The target is the putative phosphohydrolase YueE from Bacillus subtilis.

Target sequence: MRKVTLMDVFTHPIAQKYLQRSGVAHAIACAYHAYRLSVKADINPDLAAKAALLHDIGHYEWYTDGKWDYEKYKRNDIHAIKGAERAHKLLIRLGEEPKAAKEIALAILLHTDSYLPEGELDKNTLQQIVKKADELDEEPGGHHHYRQIDPSTARKKIEKLDQLIDQAQASVIKPV

Starting nanobody, numbered sequentially along the chain: EVQLVESGGGVVQPGGSLRLSCAASGFSIRNYALYWYRQAAGIERELIASIILSKLTKYVDSVKGRFTISRDNSENTMYLQMNSLRAEDTGLYYCAAESYTTISGYDESSIDYWGQGTLVTVSS

The predicted pose of the binder on its target:
């Protein structure tokens, strides 16, 4: 049994606060992409789904006149750095294994290279999955952050994803 | 128009090498898992190599250690380096692409695009 479920993460008030800023629909879509990629890649789907769900919780409010300012975001954003710290703190508070919380936080830190002056960092498979999951849901002008999702539908999607993760882990046959 | 076009096939002696290319047009391969299949005469087409993301690779036992799959997203091209070729490697080689958004397994029903195939003949 997993000590911390996606539902535990999703329903936490801190997660809800920051997911509302960055887009609940986007976060859930990314968690599903990360789940599918992780199963194909033989990577722990629990880690992938959690990292993808939380990858944008570090978003700063880049508004001009009450409207999301995507260009200001592109120039000034460090959300991956802020999000990694917030996700780690949240997961530790929820009772996640410290090693897992670290791996999730590092995948969030590396899901974008936008905070680097130039170049990119080498990534392990989990980190690549989370970055790809985010890219798969991107829309021009950051419109994926504006997609709305009914709260009861969001909860059902999280519940279903927890079931998929439990099923995937129960069916693993370890090599000798 | 979306296309995958294989090239690099030909006739080679046992123990020789070939490099196959699969050039994509009409879409970017960066969001696709990529595969090489081969079909020998009278046999069903079989998956022989896969690459997911930058370098997460898998091979069937019969080619492991001899074949290397790779991809170059900036060139929109996938490759298969085939070394130590054997007569049983003779066949038609297809490249295939499966979108990460619909990726489900390694069966052919989830493949979005197929190439036309390039013939490899290992004469002994």
């Amino acid at each position: 049994m997993r000590k911390v479920t996606l539902m535990d993460v999703f329903t936490h008030p801190i997660a809800q606060k920051y997911l509302q800023r960055s887009g609940v629909a986007h976060a859930i879509a990314c968690a599903y992409h990360a789940y599918r990629l992780s199963v194909k890649a033989d990577i722990n789907p629990d880690l992938a789904a959690k990292a993808a769900l939380l990858h944008d919780i570090g978003h700063y409010e880049w508004y001009t006149d009450g409207k999301w300012d995507y260009e200001k975001y592109k120039r000034n954003d460090i959300h991956a750095i802020k999000g990694a710290e917030r996700a780690h703190k949240l997961l530790i508070r929820l009772g996640e294994e410290p090693k897992a919380a670290k791996e999730i936080a590092l995948a969030i830190l590396l899901h974008t290279d936008s905070y680097l002056p130039e170049g990119e960092l080498d990534k392990n498979t989990l980190q690549q999955i989370v970055k790809k999951a985010d890219e798969l849901d991107e829309e021009p002008g950051g419109h994926h952050h504006y997609r709305q999702i009914d709260p009861s539908t969001a909860r059902k999607k999280i519940e279903k994803l927890d079931q998929l993760i439990d099923q995937a882990q129960a069916s693993v046959i370890k090599p000798v | 128009e979306v296309q995958l076009v294989e090239s690099g096939g030909g006739v080679v002696q046992p123990g020789g090498s070939l490099r196959l290319s699969c050039a994509a047009s009409g879409f970017s391969i960066r969001n696709y898992a990529l595969y090489w299949y081969r079909q020998a005469a009278g046999i069903e087409r079989e998956l022989i190599a896969s690459i997911i993301l930058s370098k997460l690779t898998k091979y069937v036992d019969s080619v492991k250690g001899r074949f290397t799959i790779s991809r170059d997203n900036s060139e929109n091209t996938m490759y298969l380096q085939m070394n130590s070729l054997r007569a049983e490697d003779t066949g038609l080689y297809y490249c295939a692409a499966e979108s990460y958004t619909t990726i489900s397994g390694y069966d052919e029903s989830s493949i979005d695009y197929w190439g036309q195939g390039t013939l490899v003949t290992v004469s002994s």

All structures and binding outcomes described here come from computation, not experiment.

The first variant combines L53Y in CDR2 with Y100E in CDR3. Binder L53 rests against target K132, and binder Y100 against target L37, K132 and L136. Predicted binding is greatly reduced, and the starting design remains the current lead. No reliable pose emerges. Placing a carboxylate beside two leucines is plausibly costly, although the two substitutions cannot be separated.

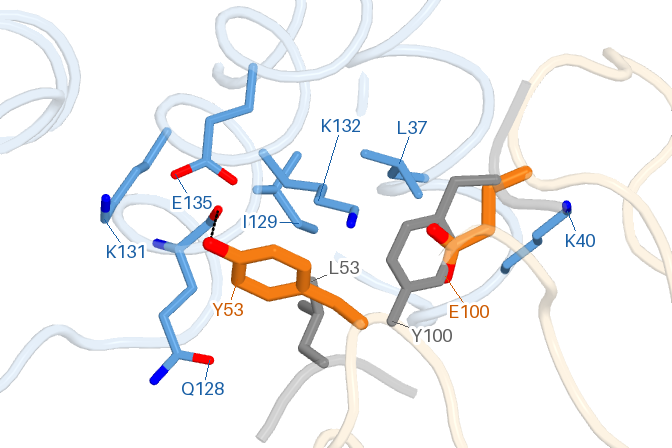
L53Y and Y100E near target L37, I129 and K132, with old side chains gray, new ones orange and target residues blue. Each close-up shows one of several predicted models, with close polar atoms joined by dashes; the text follows the consensus of the predictions, so the two can differ.

Y106W enlarges a CDR3 residue that only grazes target K40. Predicted binding is essentially unchanged, and the substitution is not kept. The tryptophan lies more fully against that lysine, but the added contact appears to be worth little.

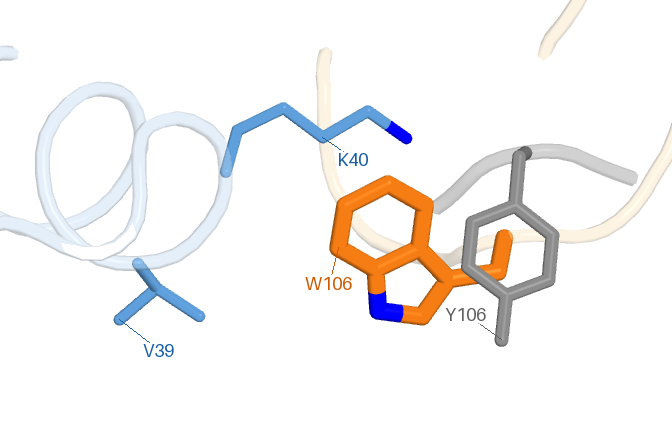
Y106W beside target V39 and K40.

S54E, I103D and Y106P come together. Binder S54 hydrogen-bonds to target Q128, I103 lies against target R36 and K40, and Y106 brushes target K40. The variant is predicted to bind more tightly and becomes the current lead. In a shifted pose, D103 forms a salt bridge with target R36, while binder S104 and the T102 backbone gain hydrogen bonds to target K40. E54 and P106 make little or no contact. A more polar loop may suit this basic patch, but no single substitution can be credited.

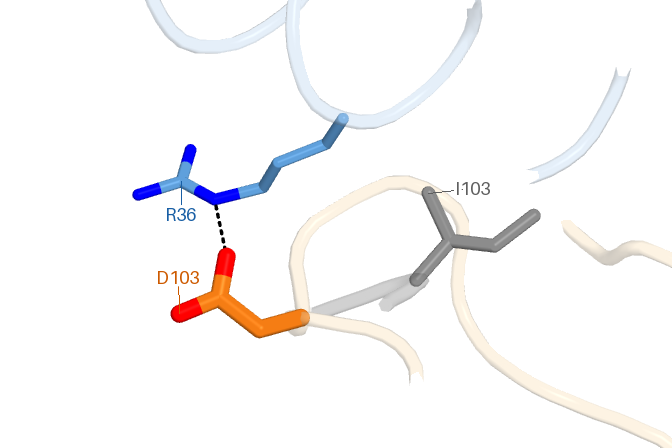
I103D beside target R36, with the old binder laid onto the new pose.

D103V, S104P and P106Y replace, respectively, the salt-bridge partner of target R36, a serine bonded to target K40 and a proline without stable contacts. This variant is a poorer predicted binder and is dropped. P104 meets target V39 and K40, and Y106 hydrogen-bonds to the target backbone at V39 and I173, but V103 hardly reaches target R36. The new contacts apparently fail to offset the lost polar ones.

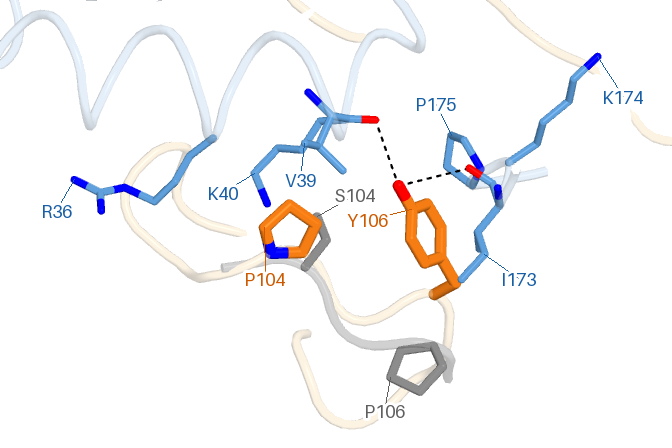
P106Y and S104P among target R36, V39, K40 and I173 to P175.

I52F is paired with D103V. Binder I52 sits against target K40, and D103 pairs with target R36. The combination is predicted to diminish binding, so the current lead stands. F52 spreads across target L37, K40 and A41, the pose moves, and binder T102 and S104 lose their hydrogen bonds to target K40. Either the bulkier ring or the valine, now against that lysine, could be responsible.

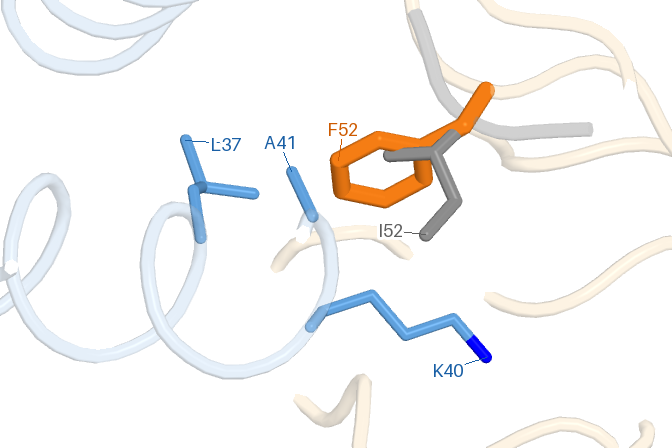
I52F beside target L37, K40 and A41.

S104P alone removes the hydroxyl that bonds to target K40. Predicted binding is slightly improved, and the proline is carried forward. It settles against target R36 and V39, while binder E98 gains contact with target K40. A compact, rigid ring probably suits this partly nonpolar surface, which suggests that the earlier triple variant suffered from D103V, P106Y or their combination.

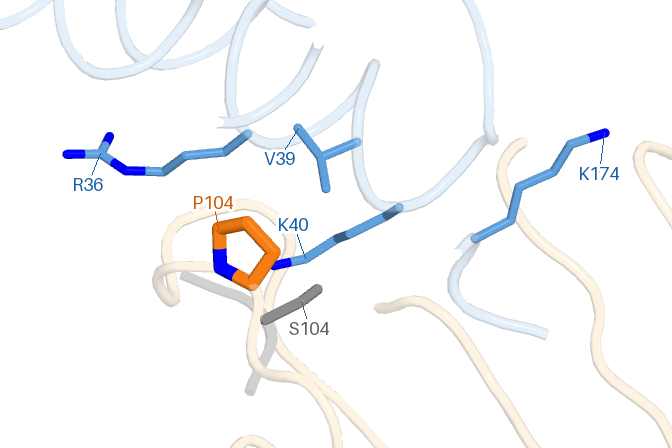
S104P with target R36, V39, K40 and K174.

E54S and E98Y remove two binder carboxylates, the first skimming target Q128 and the second forming a salt bridge with target K40. The variant is predicted to bind far more weakly and is discarded. Y98 contacts target K40 and V176, S54 has no stable partner, and binder K58 loses its salt bridge to target D42. Lost charge pairing and added bulk beside target K40 may both contribute.

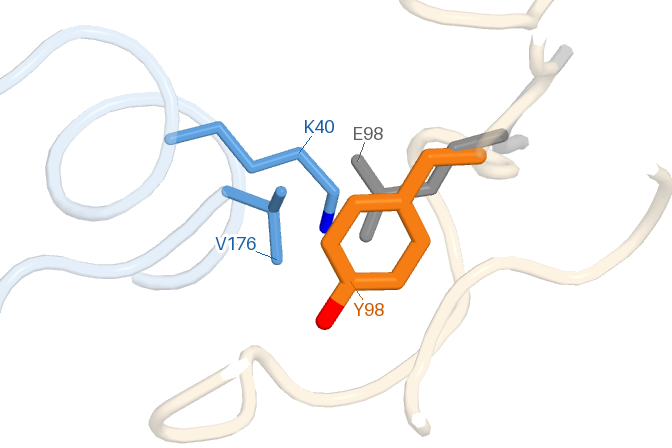
E98Y with target K40 and V176.

E98I, T102S and D103P alter three CDR3 residues. E98 and D103 form salt bridges with target K40 and R36, respectively, and the T102 backbone bonds to target K40. Predicted binding is about the same, and the current lead is retained. I98 still touches target K40 and S102 keeps the backbone bond, while binder P104 gains contacts with target Y35 and P175. Both salt bridges disappear, as does that between binder K58 and target D42, so these pairs seem dispensable, perhaps because packing compensates.

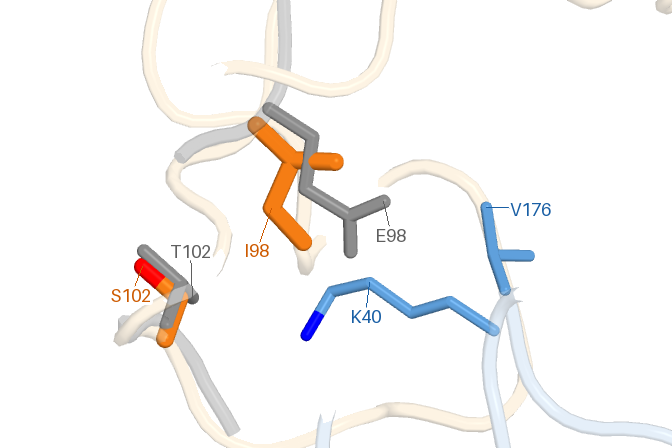
T102S and E98I near target K40 and V176.

T102S next appears with G105S. Binder T102 engages target K40 through its backbone, and G105 has no lasting contact. The pair is predicted to boost binding, and both substitutions enter the current lead. S102 holds target K40 through its side chain as well as its backbone, and the S105 backbone bonds to target K174. These added hydrogen bonds probably account for the gain, though their shares are unknown.

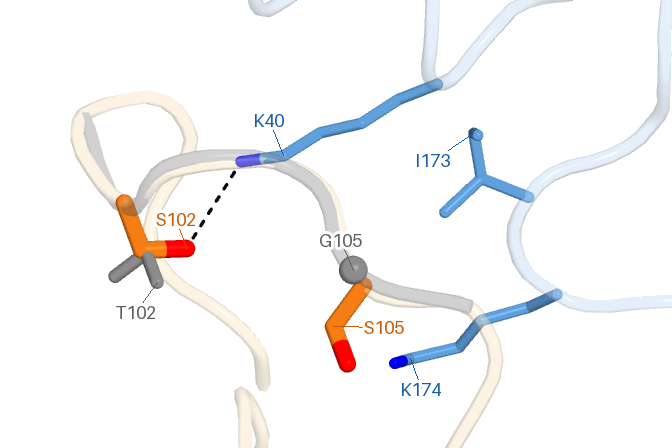
T102S and G105S with target K40, I173 and K174.

S99R puts a long, positive side chain on a binder residue whose backbone bonds to target K40. Predicted binding is sharply reduced, and serine stays. The arginine finds no stable partner, the pose changes, and binder N31 loses its contacts with target K132 and L136. Its size or charge probably prevents CDR3 from closing around target K40.

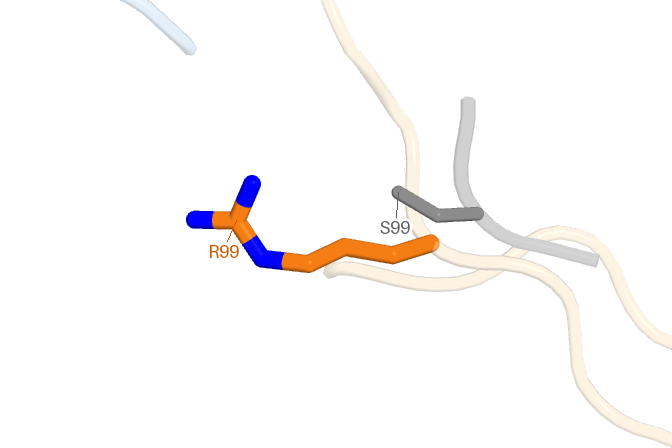
S99R, with no target residue close enough to be drawn.

D103Y and P106M replace the aspartate paired with target R36 and a proline lightly touching target I173 to P175. Predicted binding is roughly unchanged, and neither is adopted. Y103 lies against target Y35 and R36 and hydrogen-bonds to the arginine, while M106 makes a backbone-to-backbone bond with target I173. These contacts may simply stand in for the salt bridge.

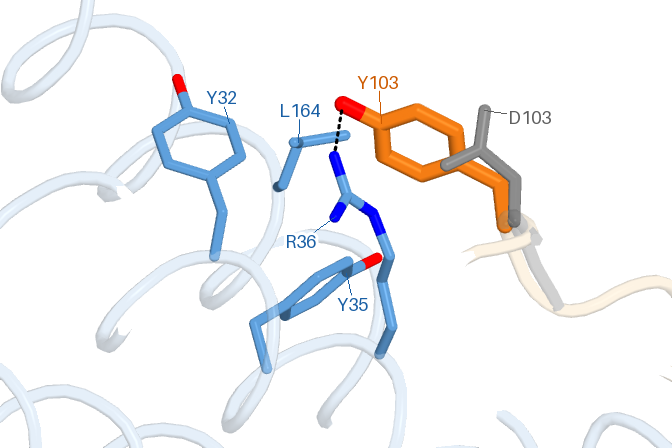
D103Y among target Y32, Y35, R36 and L164.

R30S, K55S and L56N change CDR1 and CDR2. Binder R30 makes a backbone bond to target K132 but brings a like charge near it, K55 has no consistent contact, and L56 touches target A41. The variant is a slightly better predicted binder and becomes the current lead. S30 keeps the backbone bond, S55 grazes target Q128, and N56 reaches target A41 and T125. Binder L53 also gains contact with target Q128 and I129. Reduced repulsion and a closer CDR2 fit are both plausible causes.

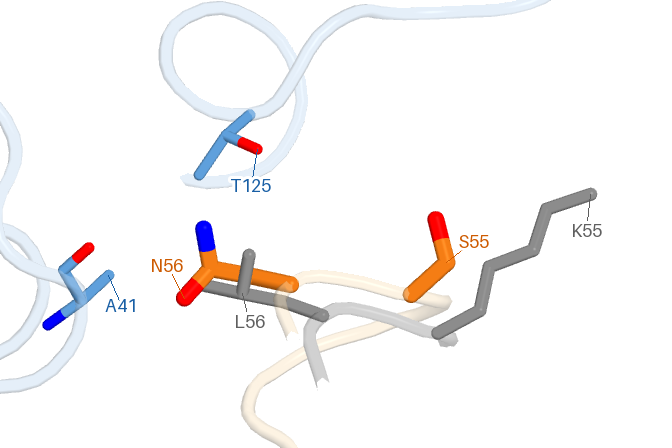
L56N and K55S near target A41 and T125.

D107W replaces a CDR3 aspartate whose backbone bonds to target K174. Predicted binding holds about level, and the aspartate is retained. The tryptophan loses that bond and scarcely meets the lysine, while binder P104 gains contact with target Y35. The bond therefore seems minor or readily offset.

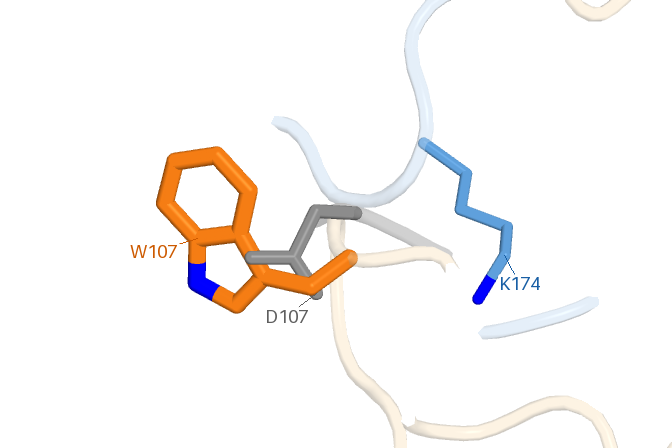
D107W beside target K174.

S102G, P104S and P106Y are combined. Binder S102 bonds to target K40, P104 rests on target R36, V39 and I173, and P106 skims target I173 to P175. The variant is predicted to bind much more weakly and is set aside. G102 keeps only the backbone bond, S104 trades the proline's packing for a hydrogen bond to target K40, and Y106 just reaches target V39. Lost packing and a more flexible loop are likely explanations.

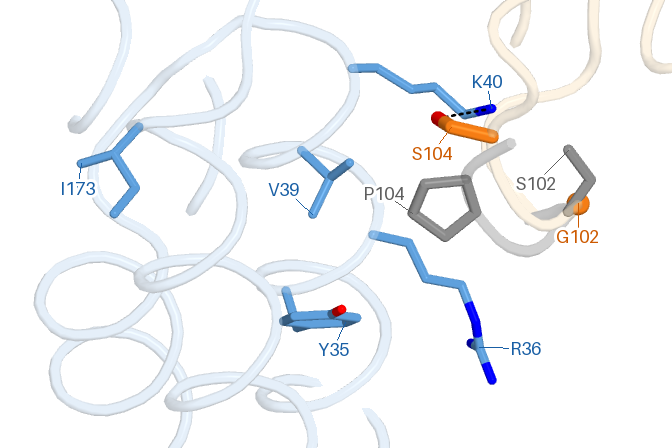
P104S and S102G with target R36, V39, K40 and I173.

E54S, T101Q and S105T affect binder residues that contact, in turn, target Q128, target H33 and L136, and target K174. Predicted binding is effectively unchanged, leaving the current lead in place. Each new residue keeps those partners, and S54 and T105 add hydrogen bonds without evident benefit. The tolerance of E54S here hints that E98Y drove the earlier large loss, although the backgrounds differ.

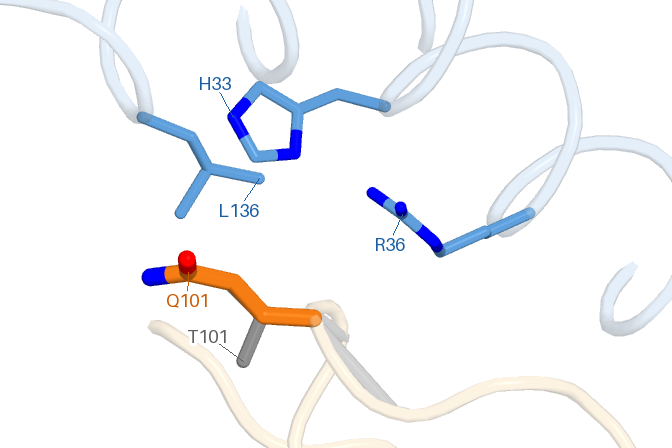
T101Q near target H33, R36 and L136.

E98I on its own replaces a glutamate that now lies against target K40 and forms a salt bridge with target K174. The variant is a comparable predicted binder and is not carried forward. Binder I98 and Y35 both gain contact with target V176. Nonpolar packing again seems able to replace a charge pair at this position.

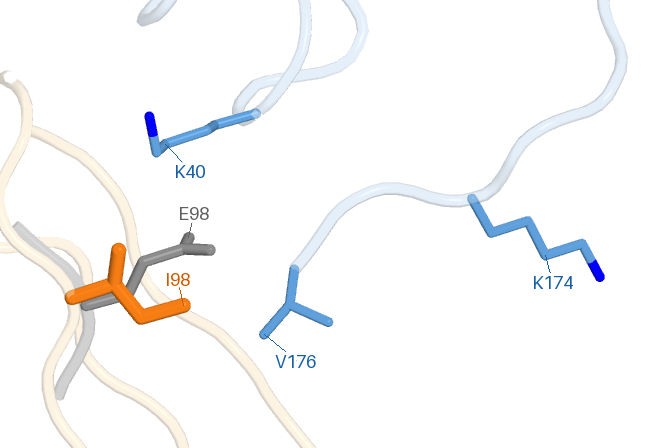
E98I with target K40, K174 and V176.

N56V and P104Q replace an asparagine touching target A41 and T125 and the proline seated on target R36, V39 and I173. The pair is predicted to diminish binding greatly and is rejected. V56 keeps the same partners, whereas Q104 gives up the proline's packing to hydrogen-bond with target K40, and the pose shifts. The parallel with the P104S variant points to loss of the proline, though neither variant isolates it.

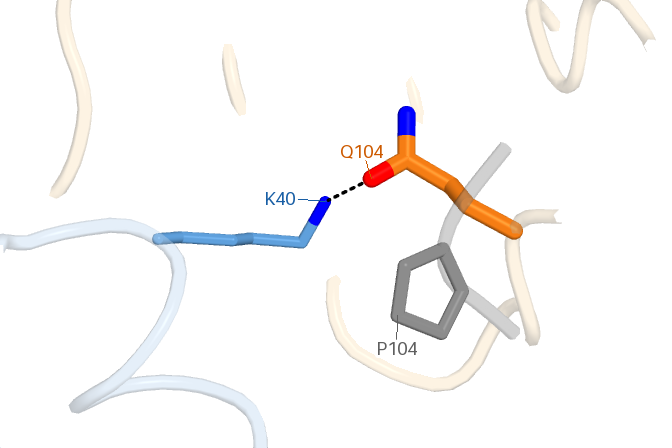
P104Q beside target K40, with the old binder laid onto the new pose.

The best design overall carries R30S, S54E, K55S, L56N, T102S, I103D, S104P, G105S and Y106P. It is predicted to bind far more tightly than the starting nanobody, and its interface is modelled with confidence.

Final sequence: EVQLVESGGGVVQPGGSLRLSCAASGFSISNYALYWYRQAAGIERELIASIILESNTKYVDSVKGRFTISRDNSENTMYLQMNSLRAEDTGLYYCAAESYTSDPSPDESSIDYWGQGTLVTVSS

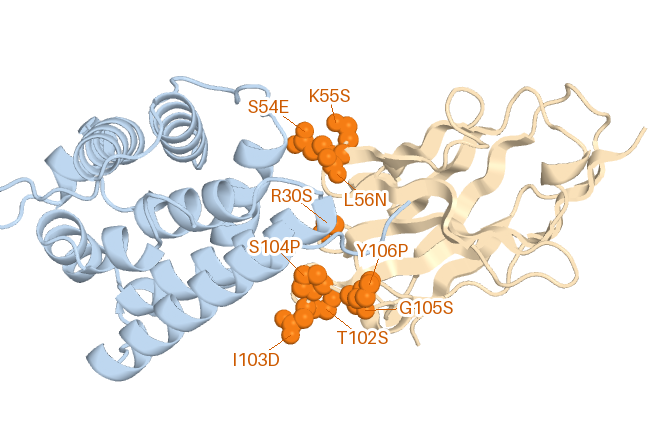
The final complex, with the target pale blue, the binder pale orange and side chains that differ from the start as orange spheres.

The predictions favor a binder whose CDR3 surrounds target K40 with hydrogen bonds, from the backbone at binder positions 99, 100 and 102 and from a serine hydroxyl at 102. They favor proline at 104 against target R36, V39 and I173, with the backbone at 105 bonded to target K174. Binder Y100 and T101 cover target L37, H33 and L136, while L53 and N56 fit against the target helix spanning T125 to K132. An uncharged residue at binder position 30 may help beside target K132.

Binder positions 98 and 103 accept acidic side chains that pair with the target's basic residues, but isoleucine at 98 and proline or tyrosine at 103 also appear in variants of similar predicted strength. The predictions argue most directly against arginine at 99. On the less certain evidence of combined substitutions, they also disfavor glutamate at 100, serine or glutamine at 104, glycine at 102, valine at 103, and aromatic rings at 52, 53 or 98.